User: The target is a PIN domain protein with this sequence: MQYLDTFVLVALLCREPRSEDVLTWLYRPETGPVAISKWTLVEFASALSLKLRTHSIAETDADRARAMLGDMLQNMLMVLPLTDRDFHDAAEFCAFWHLNLRGPDALHLAIASRLNLSLATFDRVQFVAAQHFDIPATIP

The starting binder is a nanobody, numbered sequentially along its chain: EVQLVESGGGLVQPGRSLTLSCAASGFNLGNFLTGWYRQAPGKQRELVAAIWNEFTIYADSVKGRFTISRDNAKNSIYLQMNSLRPEDTALYYCAAIAFRPFSRYWGQGTQVTVSS

Structure prediction before any mutation:
């Protein structure tokens, strides 16, 4: 099972430079089931708001992305809960200061680690941190 | 019952065109990731073209020659194949990536043969 970083979900629902890469990866026969978490939903909403504030997308684009996410949640996408352990583990991961890992990214790593999921991410810092903690990771 | 039925394959000469059609029944294609795959003899099945939302993707070998489209009213996707080459010879499959559990639905395939 693949656990999607928020930007991977954004690339799937908004036009991004990596959108073709994400779609190509998802259409590979060997790519397994995909999941997000409730943390991903928070970050996605925040990412859309930022894109609107910076005029990177129009309101109609944001409305369409939200509608598409709703369809995916009903049809193909699992949403995993967070636990108190995830916040604890994220703080422990962030304690490795030389990894330059930020709290929001560490939370994704904690969820993937707890559930033995492979993290799908474009973020090199998060990918290197995943390798450090023996969390499987893929760059789509 | 979920079904995908391909049509439009055949034998054509190099440089000619074909249009493949895929009709879905038992589910609404608009709610799924859909696309066309192909498998040549002795090779692995490969993605040819896909359509999701407003996005389309194409294999490098077919860019500029093939066009995928979707008609939600007919619950169908299409593959317009122009400037066909012998290396496009394959069994072409329509596919949909379904809801939970995550699964892939395949049609039976339609043969495209390009030879002089």
């Amino acid at each position: 099972m693949q656990y999607l970083d928020t930007f991977v979900l954004v690339a799937l629902l908004c036009r991004e430079p990596r959108s073709e890469d994400v779609l190509t990866w998802l259409y590979r026969p060997e790519t397994g089931p995909v999941a997000i978490s409730k943390w991903t939903l928070v970050e996605f909403a925040s990412a859309l708001s930022l894109k609107l504030r910076t005029h990177s997308i129009a309101e109609t684009d944001a409305d369409r992305a939200r509608a598409m996410l709703g369809d995916m949640l009903q049809n193909m996408l699992m949403v995993l809960p967070l636990t108190d352990r995830d916040f604890h583990d994220a703080a422990e991961f962030c304690a490795f200061w030389h990894l330059n890992l930020r709290g929001p990214d560490a939370l994704h790593l904690a969820i993937a680690s707890r559930l033995n999921l492979s993290l799908a991410t474009f973020d090199r810092v998060q990918f290197v941190a995943a390798q450090h903690f023996d969390i499987p990771a893929t760059i789509p | 019952e979920v079904q995908l039925v391909e049509s439009g394959g055949g034998l054509v000469q190099p440089g000619r065109s074909l249009t493949l059609s895929c009709a879905a029944s038992g589910f609404n294609l608009g709610n799924f990731l859909t696309g066309w795959y192909r498998q040549a003899p002795g090779k692995q099945r490969e993605l040819v073209a896909a359509i999701w939302n407003e996005f389309t993707i194409y294999a490098d070998s077919v860019k500029g020659r093939f066009t995928i489209s979707r008609d939600n009213a007919k619950n169908s996707i299409y593959l317009q194949m122009n400037s066909l080459r012998p290396e496009d010879t394959a069994l072409y499959y329509c596919a949909a990536i379904a809801f939970r559990p995550f699964s892939r639905y395949w049609g039976q395939g339609t043969q495209v043969t390009v030879s002089s």

Where is the site?

Reply: It spans the target's helical residues Leu12, Leu23, Leu26, Tyr27, Met68 and Met72, the strand residue Val34 and nearby loops. It is largely hydrophobic, with some charged residues such as Glu20 and Arg64. All structures and binding effects here are computed estimates, untested by experiment.

User: What does the first trial, Gly30Ser + Pro101Leu, do?

Reply: The predicted effect is strongly positive, making this the template, the best design so far and the base for further swaps. The starting nanobody has no reliable placement on the target, but this variant does. Contacts don't explain why: Ser30 in CDR1 makes none consistently, and Leu101 in CDR3 only grazes the target's Pro33.

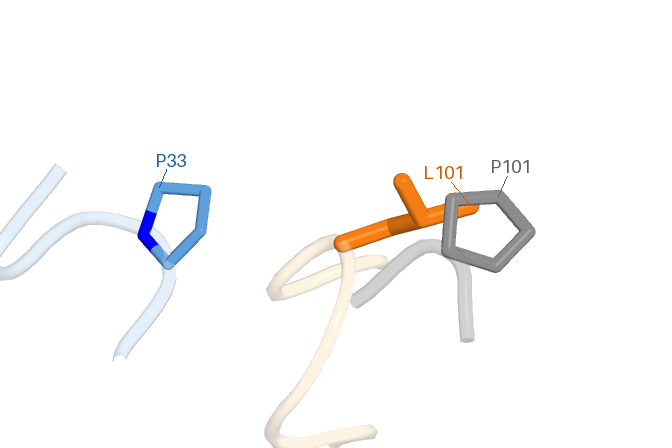
Pro101Leu beside target Pro33, with the old side chain gray, the new one orange and the target blue. Only one of the repeated predictions is pictured each time, with dashes for its possible hydrogen bonds; the discussion ignores those that don't recur across predictions.

User: And Phe99Trp, in CDR3?

Reply: The calculation favors it, and it joins the template. Tryptophan keeps phenylalanine's contacts with target Val34 and Met72 and also reaches Leu77, so the larger ring probably fills this hydrophobic patch better. The binder also gains hydrogen bonds, from Arg100's backbone to that of target Asn75, and from Arg104 to the backbone of target Thr31.

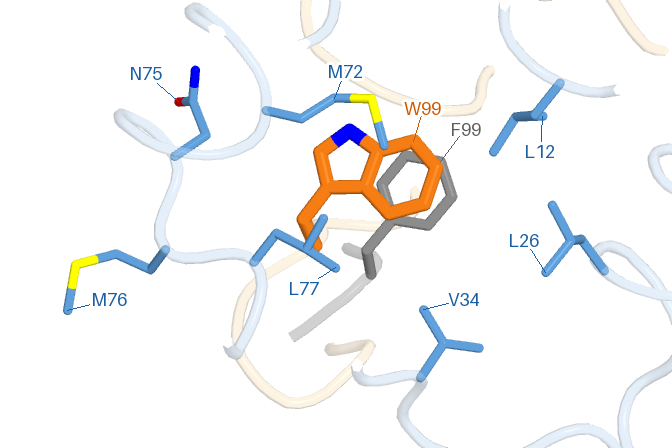
Phe99Trp among target Val34, Met72 and Leu77.

User: What about Ile57Ser + Trp99Val?

Reply: The pair is strongly disfavored. In the template, Ile57 in CDR2 rests against target Glu20, Leu23 and Thr24. With both it and Trp99 shortened, the nanobody has no dependable pose, plausibly through lost hydrophobic packing, though neither swap can be singled out.

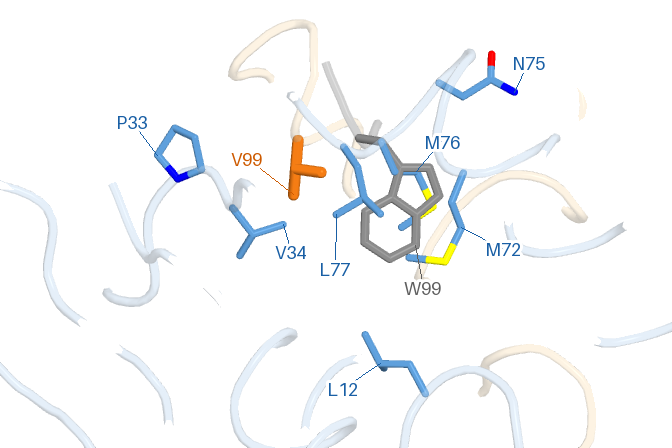
Trp99Val with target Val34, Met72 and Leu77.

User: How does Trp52Ser + Trp99Gln fare?

Reply: It has a large negative predicted effect. Trp52 in CDR2 ordinarily lies against target Leu12, Leu23, Met68 and Met72 and hydrogen-bonds to Leu12's backbone. Two smaller polar side chains presumably cannot cover the nonpolar surface as the tryptophans do, and no convincing complex emerges.

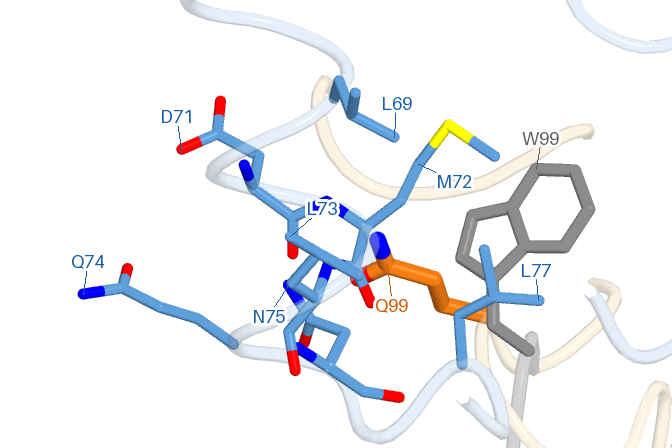
Trp99Gln, laid onto the template's pose, near target Met72, Asn75 and Leu77.

User: What happens with Trp99Met + Leu101Val?

Reply: This is disfavored, so the template stands. Met99 keeps target Val34, adding a backbone hydrogen bond there, but trades Met72 and Leu77 for Met76. Val101, like leucine, only skims target Pro33. The binder's Arg100 loses its bond to Asn75, and its Phe102 leaves target Leu26 and Val34, suggesting that CDR3 settles differently.

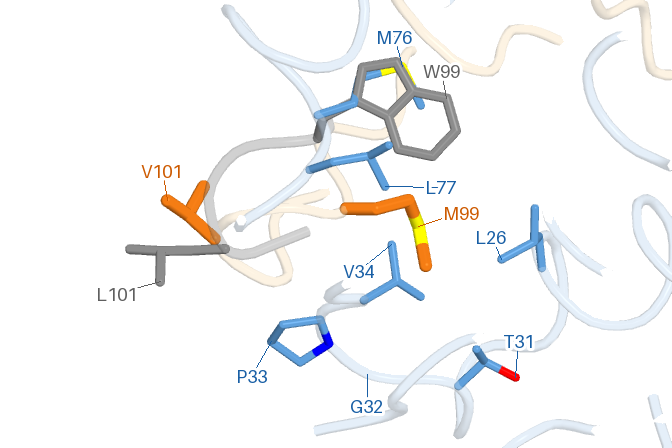
Trp99Met + Leu101Val near target Pro33, Val34 and Met76.

User: And Phe55Tyr + Ile57Val, both in CDR2?

Reply: The calculation strongly disfavors them. Tyr55 keeps target Cys14 and Arg15, exchanges Ser19 for Leu23 and hydrogen-bonds to Arg15's backbone. However, Val57 loses target Thr24, and the binder's Trp52 loses its bond to Leu12. These losses may outweigh the gains, which include a salt bridge from framework Lys63 to target Glu20.

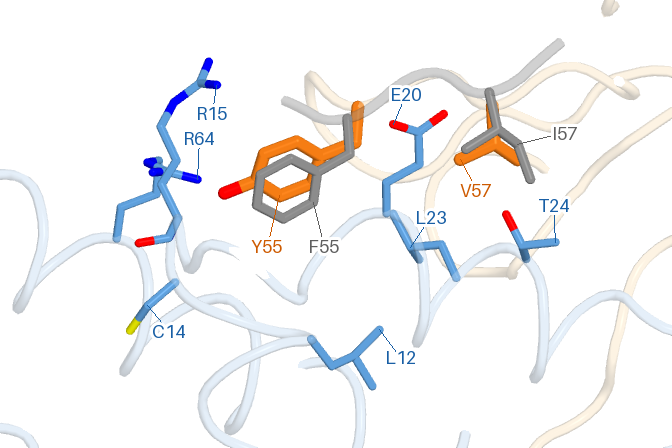
Phe55Tyr + Ile57Val with target Cys14, Arg15, Leu23 and Thr24.

User: What does Phe102Gly + Arg104Phe do in CDR3?

Reply: Its predicted effect is negative. Phe102 covers target Leu26 and the stretch from Thr31 to Val34, whereas glycine merely brushes Gly32 and Pro33. Phe104 lies against target Tyr27, Arg28 and Pro29, but its ring cannot supply arginine's hydrogen bonds to the backbone of Arg28 and Thr31.

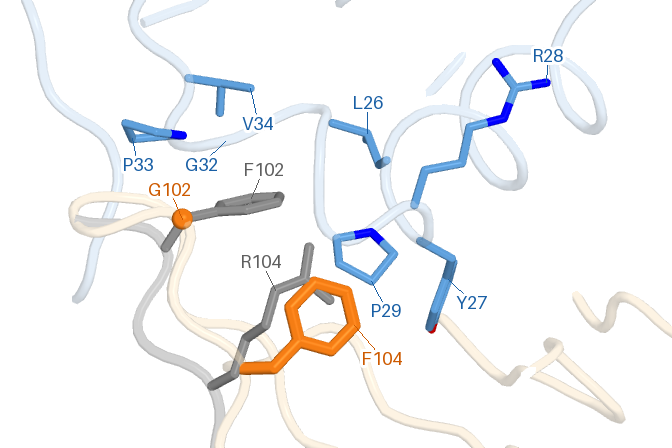
Phe102Gly + Arg104Phe beside target Tyr27, Arg28, Pro29 and Pro33.

User: And Phe102Gly alone?

Reply: It is strongly disfavored. The ring's packing disappears again, along with the bonds from binder Arg100 and Arg104 to target Asn75 and Thr31. Since the double swap suffers less, Phe104's packing may partly compensate when Phe102 is missing.

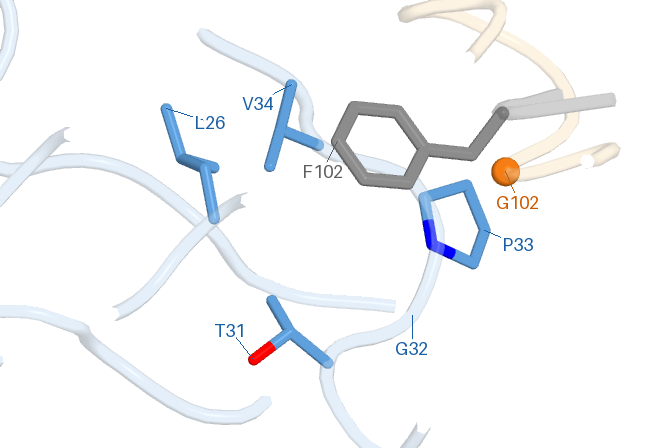
Phe102Gly with target Leu26, Pro33 and Val34.

User: What about Ile57Val by itself?

Reply: The predicted effect is large and negative. Valine, one carbon smaller, still meets target Glu20 and Leu23 but misses Thr24, and binder Arg100 loses its bond to Asn75. Isoleucine's reach along this helix seems important, and this swap could account for the earlier result with Tyr55.

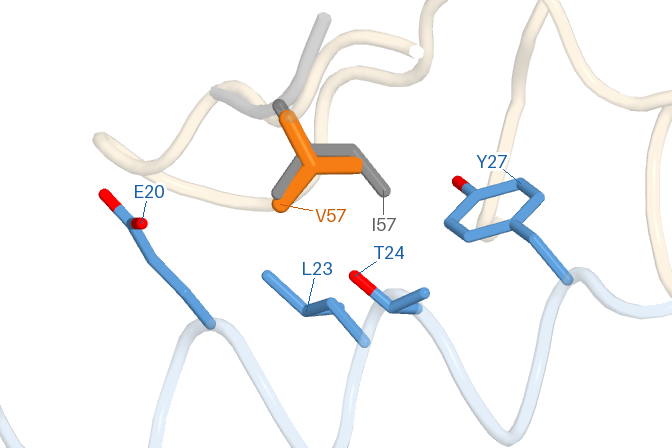
Ile57Val against target Glu20, Leu23 and Thr24.

User: How does Phe32Met + Asn53Gly come out?

Reply: Favored by the calculation, it becomes the template. In CDR1, Phe32 hardly reaches target Asn75, and Met32 has no lasting contact. In CDR2, Asn53 sits against target Met68, which glycine only grazes. Binder Phe102 also loses target Thr31. The contacts don't explain the gain, and neither swap is tested alone.

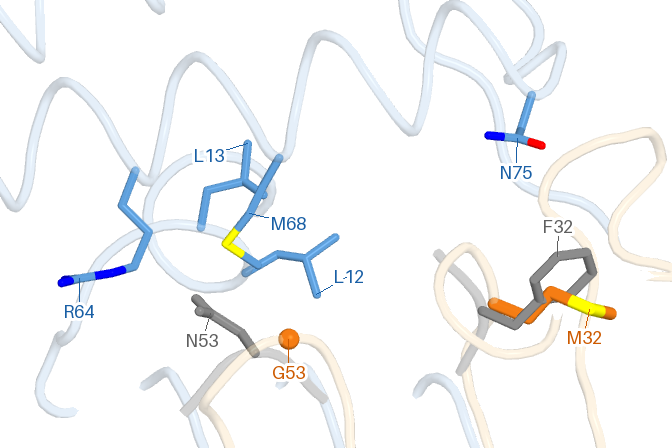
Phe32Met + Asn53Gly with target Met68 and Asn75.

User: What about Gly35Arg + Phe55Glu?

Reply: This trial is strongly disfavored, and the pose becomes uncertain. Gly35 in CDR1 lies just within reach of target Tyr27, where arginine may be too bulky. Phe55 now contacts target Leu13, Cys14, Arg15, Leu23 and Met68, a mostly nonpolar setting that probably suits glutamate poorly.

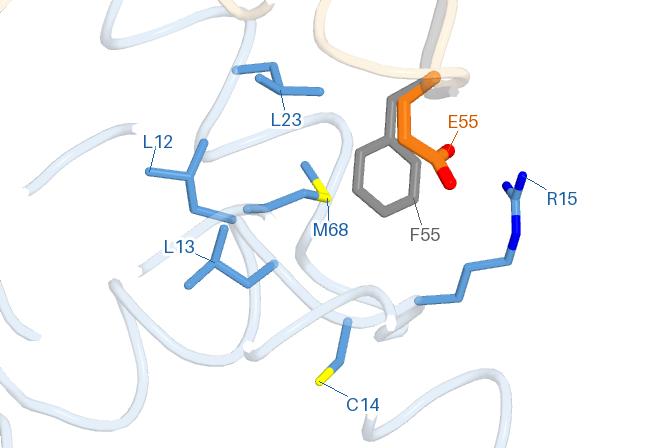
Phe55Glu, laid onto the template's pose, among target Leu13, Arg15 and Met68.

User: And Trp99Leu?

Reply: A strongly negative effect is predicted. Trp99 in this template touches target Leu12, Val34, Met72, Asn75 and Leu77. Leucine retains only Val34 of these, moving toward Leu26 and Met76, while binder Arg100's backbone bond switches from Asn75 to Met76. Hydrophobicity alone appears insufficient without tryptophan's broad, flat shape.

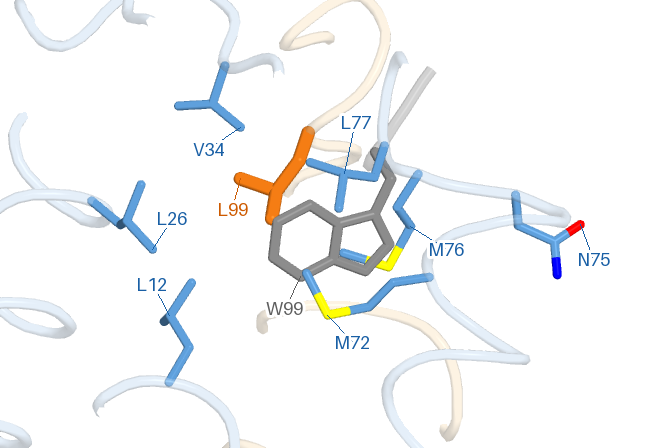
Trp99Leu among target Leu26, Val34, Met72 and Met76.

User: What does Phe55Asp do?

Reply: The calculation heavily disfavors it and finds no trustworthy placement. Aspartate removes the ring that meets target Leu13, Leu23 and Met68. Burying a short, charged side chain there is likely costly, even with target Arg15 nearby.

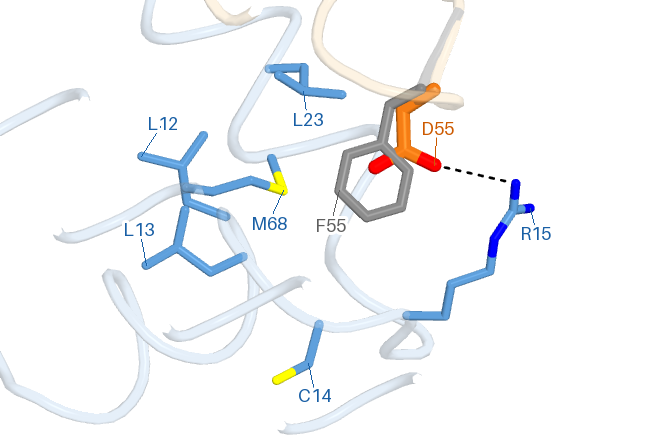
Phe55Asp near target Leu13, Arg15, Leu23 and Met68.

User: How about Ala50Phe + Arg104Val?

Reply: The predicted effect is strongly negative, with no clear pose. Ala50 in CDR2 sits against target Tyr27, where phenylalanine may not fit. Valine cannot reproduce Arg104's hydrogen bonds to the target backbone at Leu26, Arg28 and Thr31. Either swap, or both, could be responsible.

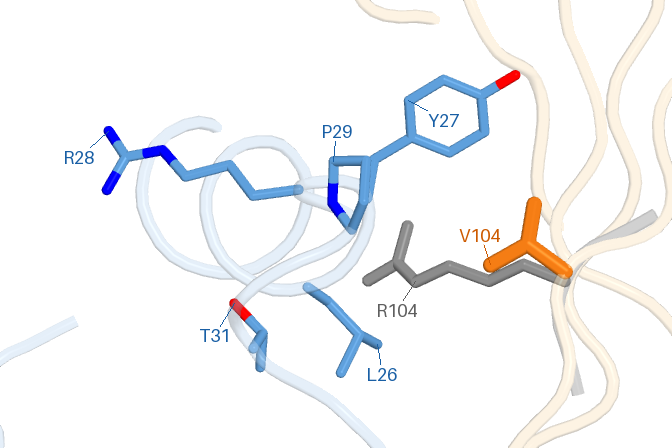
Arg104Val beside target Leu26, Arg28, Pro29 and Thr31.

User: And Trp99Tyr?

Reply: It is strongly disfavored. Of tryptophan's target partners, tyrosine keeps only Met72, and binder Arg100 again loses its bond to Asn75. A smaller ring with a polar hydroxyl apparently matches this patch poorly.

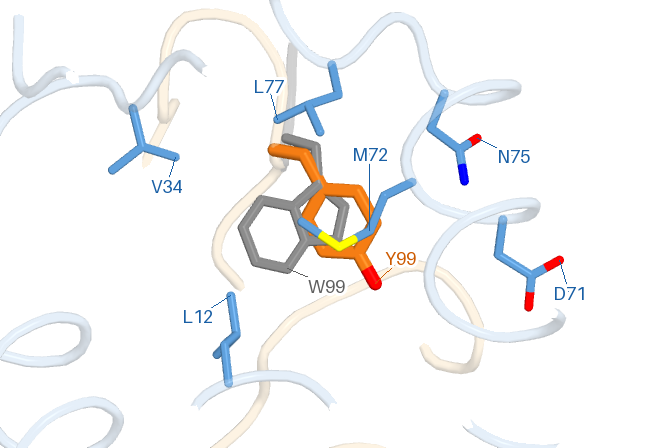
Trp99Tyr with target Val34, Met72, Asn75 and Leu77.

User: Which design comes out best overall?

Reply: The one carrying Gly30Ser + Phe32Met + Asn53Gly + Phe99Trp + Pro101Leu is strongly favored over the start and has a confidently predicted interface.

Its sequence is: EVQLVESGGGLVQPGRSLTLSCAASGFNLSNMLTGWYRQAPGKQRELVAAIWGEFTIYADSVKGRFTISRDNAKNSIYLQMNSLRPEDTALYYCAAIAWRLFSRYWGQGTQVTVSS

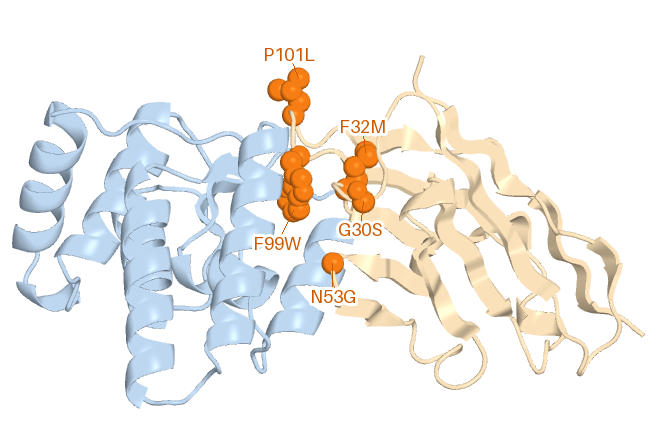
The final complex, with the target pale blue, the binder pale orange and side chains that differ from the start as orange spheres.

User: What does this target want from a binder?

Reply: The predictions favor large, well-fitted hydrophobic side chains. In CDR3, that means tryptophan at 99, spanning target Val34, Met72 and Leu77, and phenylalanine at 102. In CDR2, it means phenylalanine at 55, isoleucine at 57 and probably tryptophan at 52, which is changed only in a pair.

Polar contacts accompany this core in the model: binder Arg100 and Arg104 hydrogen-bond to the target backbone, while Glu54 and Lys63 form salt bridges with target Arg64 and Glu20. The target's Tyr27 nestles among binder Leu33, Tyr37, Leu47, Ala50 and Ile97.

The predictions argue against shrinking positions 57, 99 or 102, placing an acid at 55 and, less certainly, adding bulk at 35 or 50.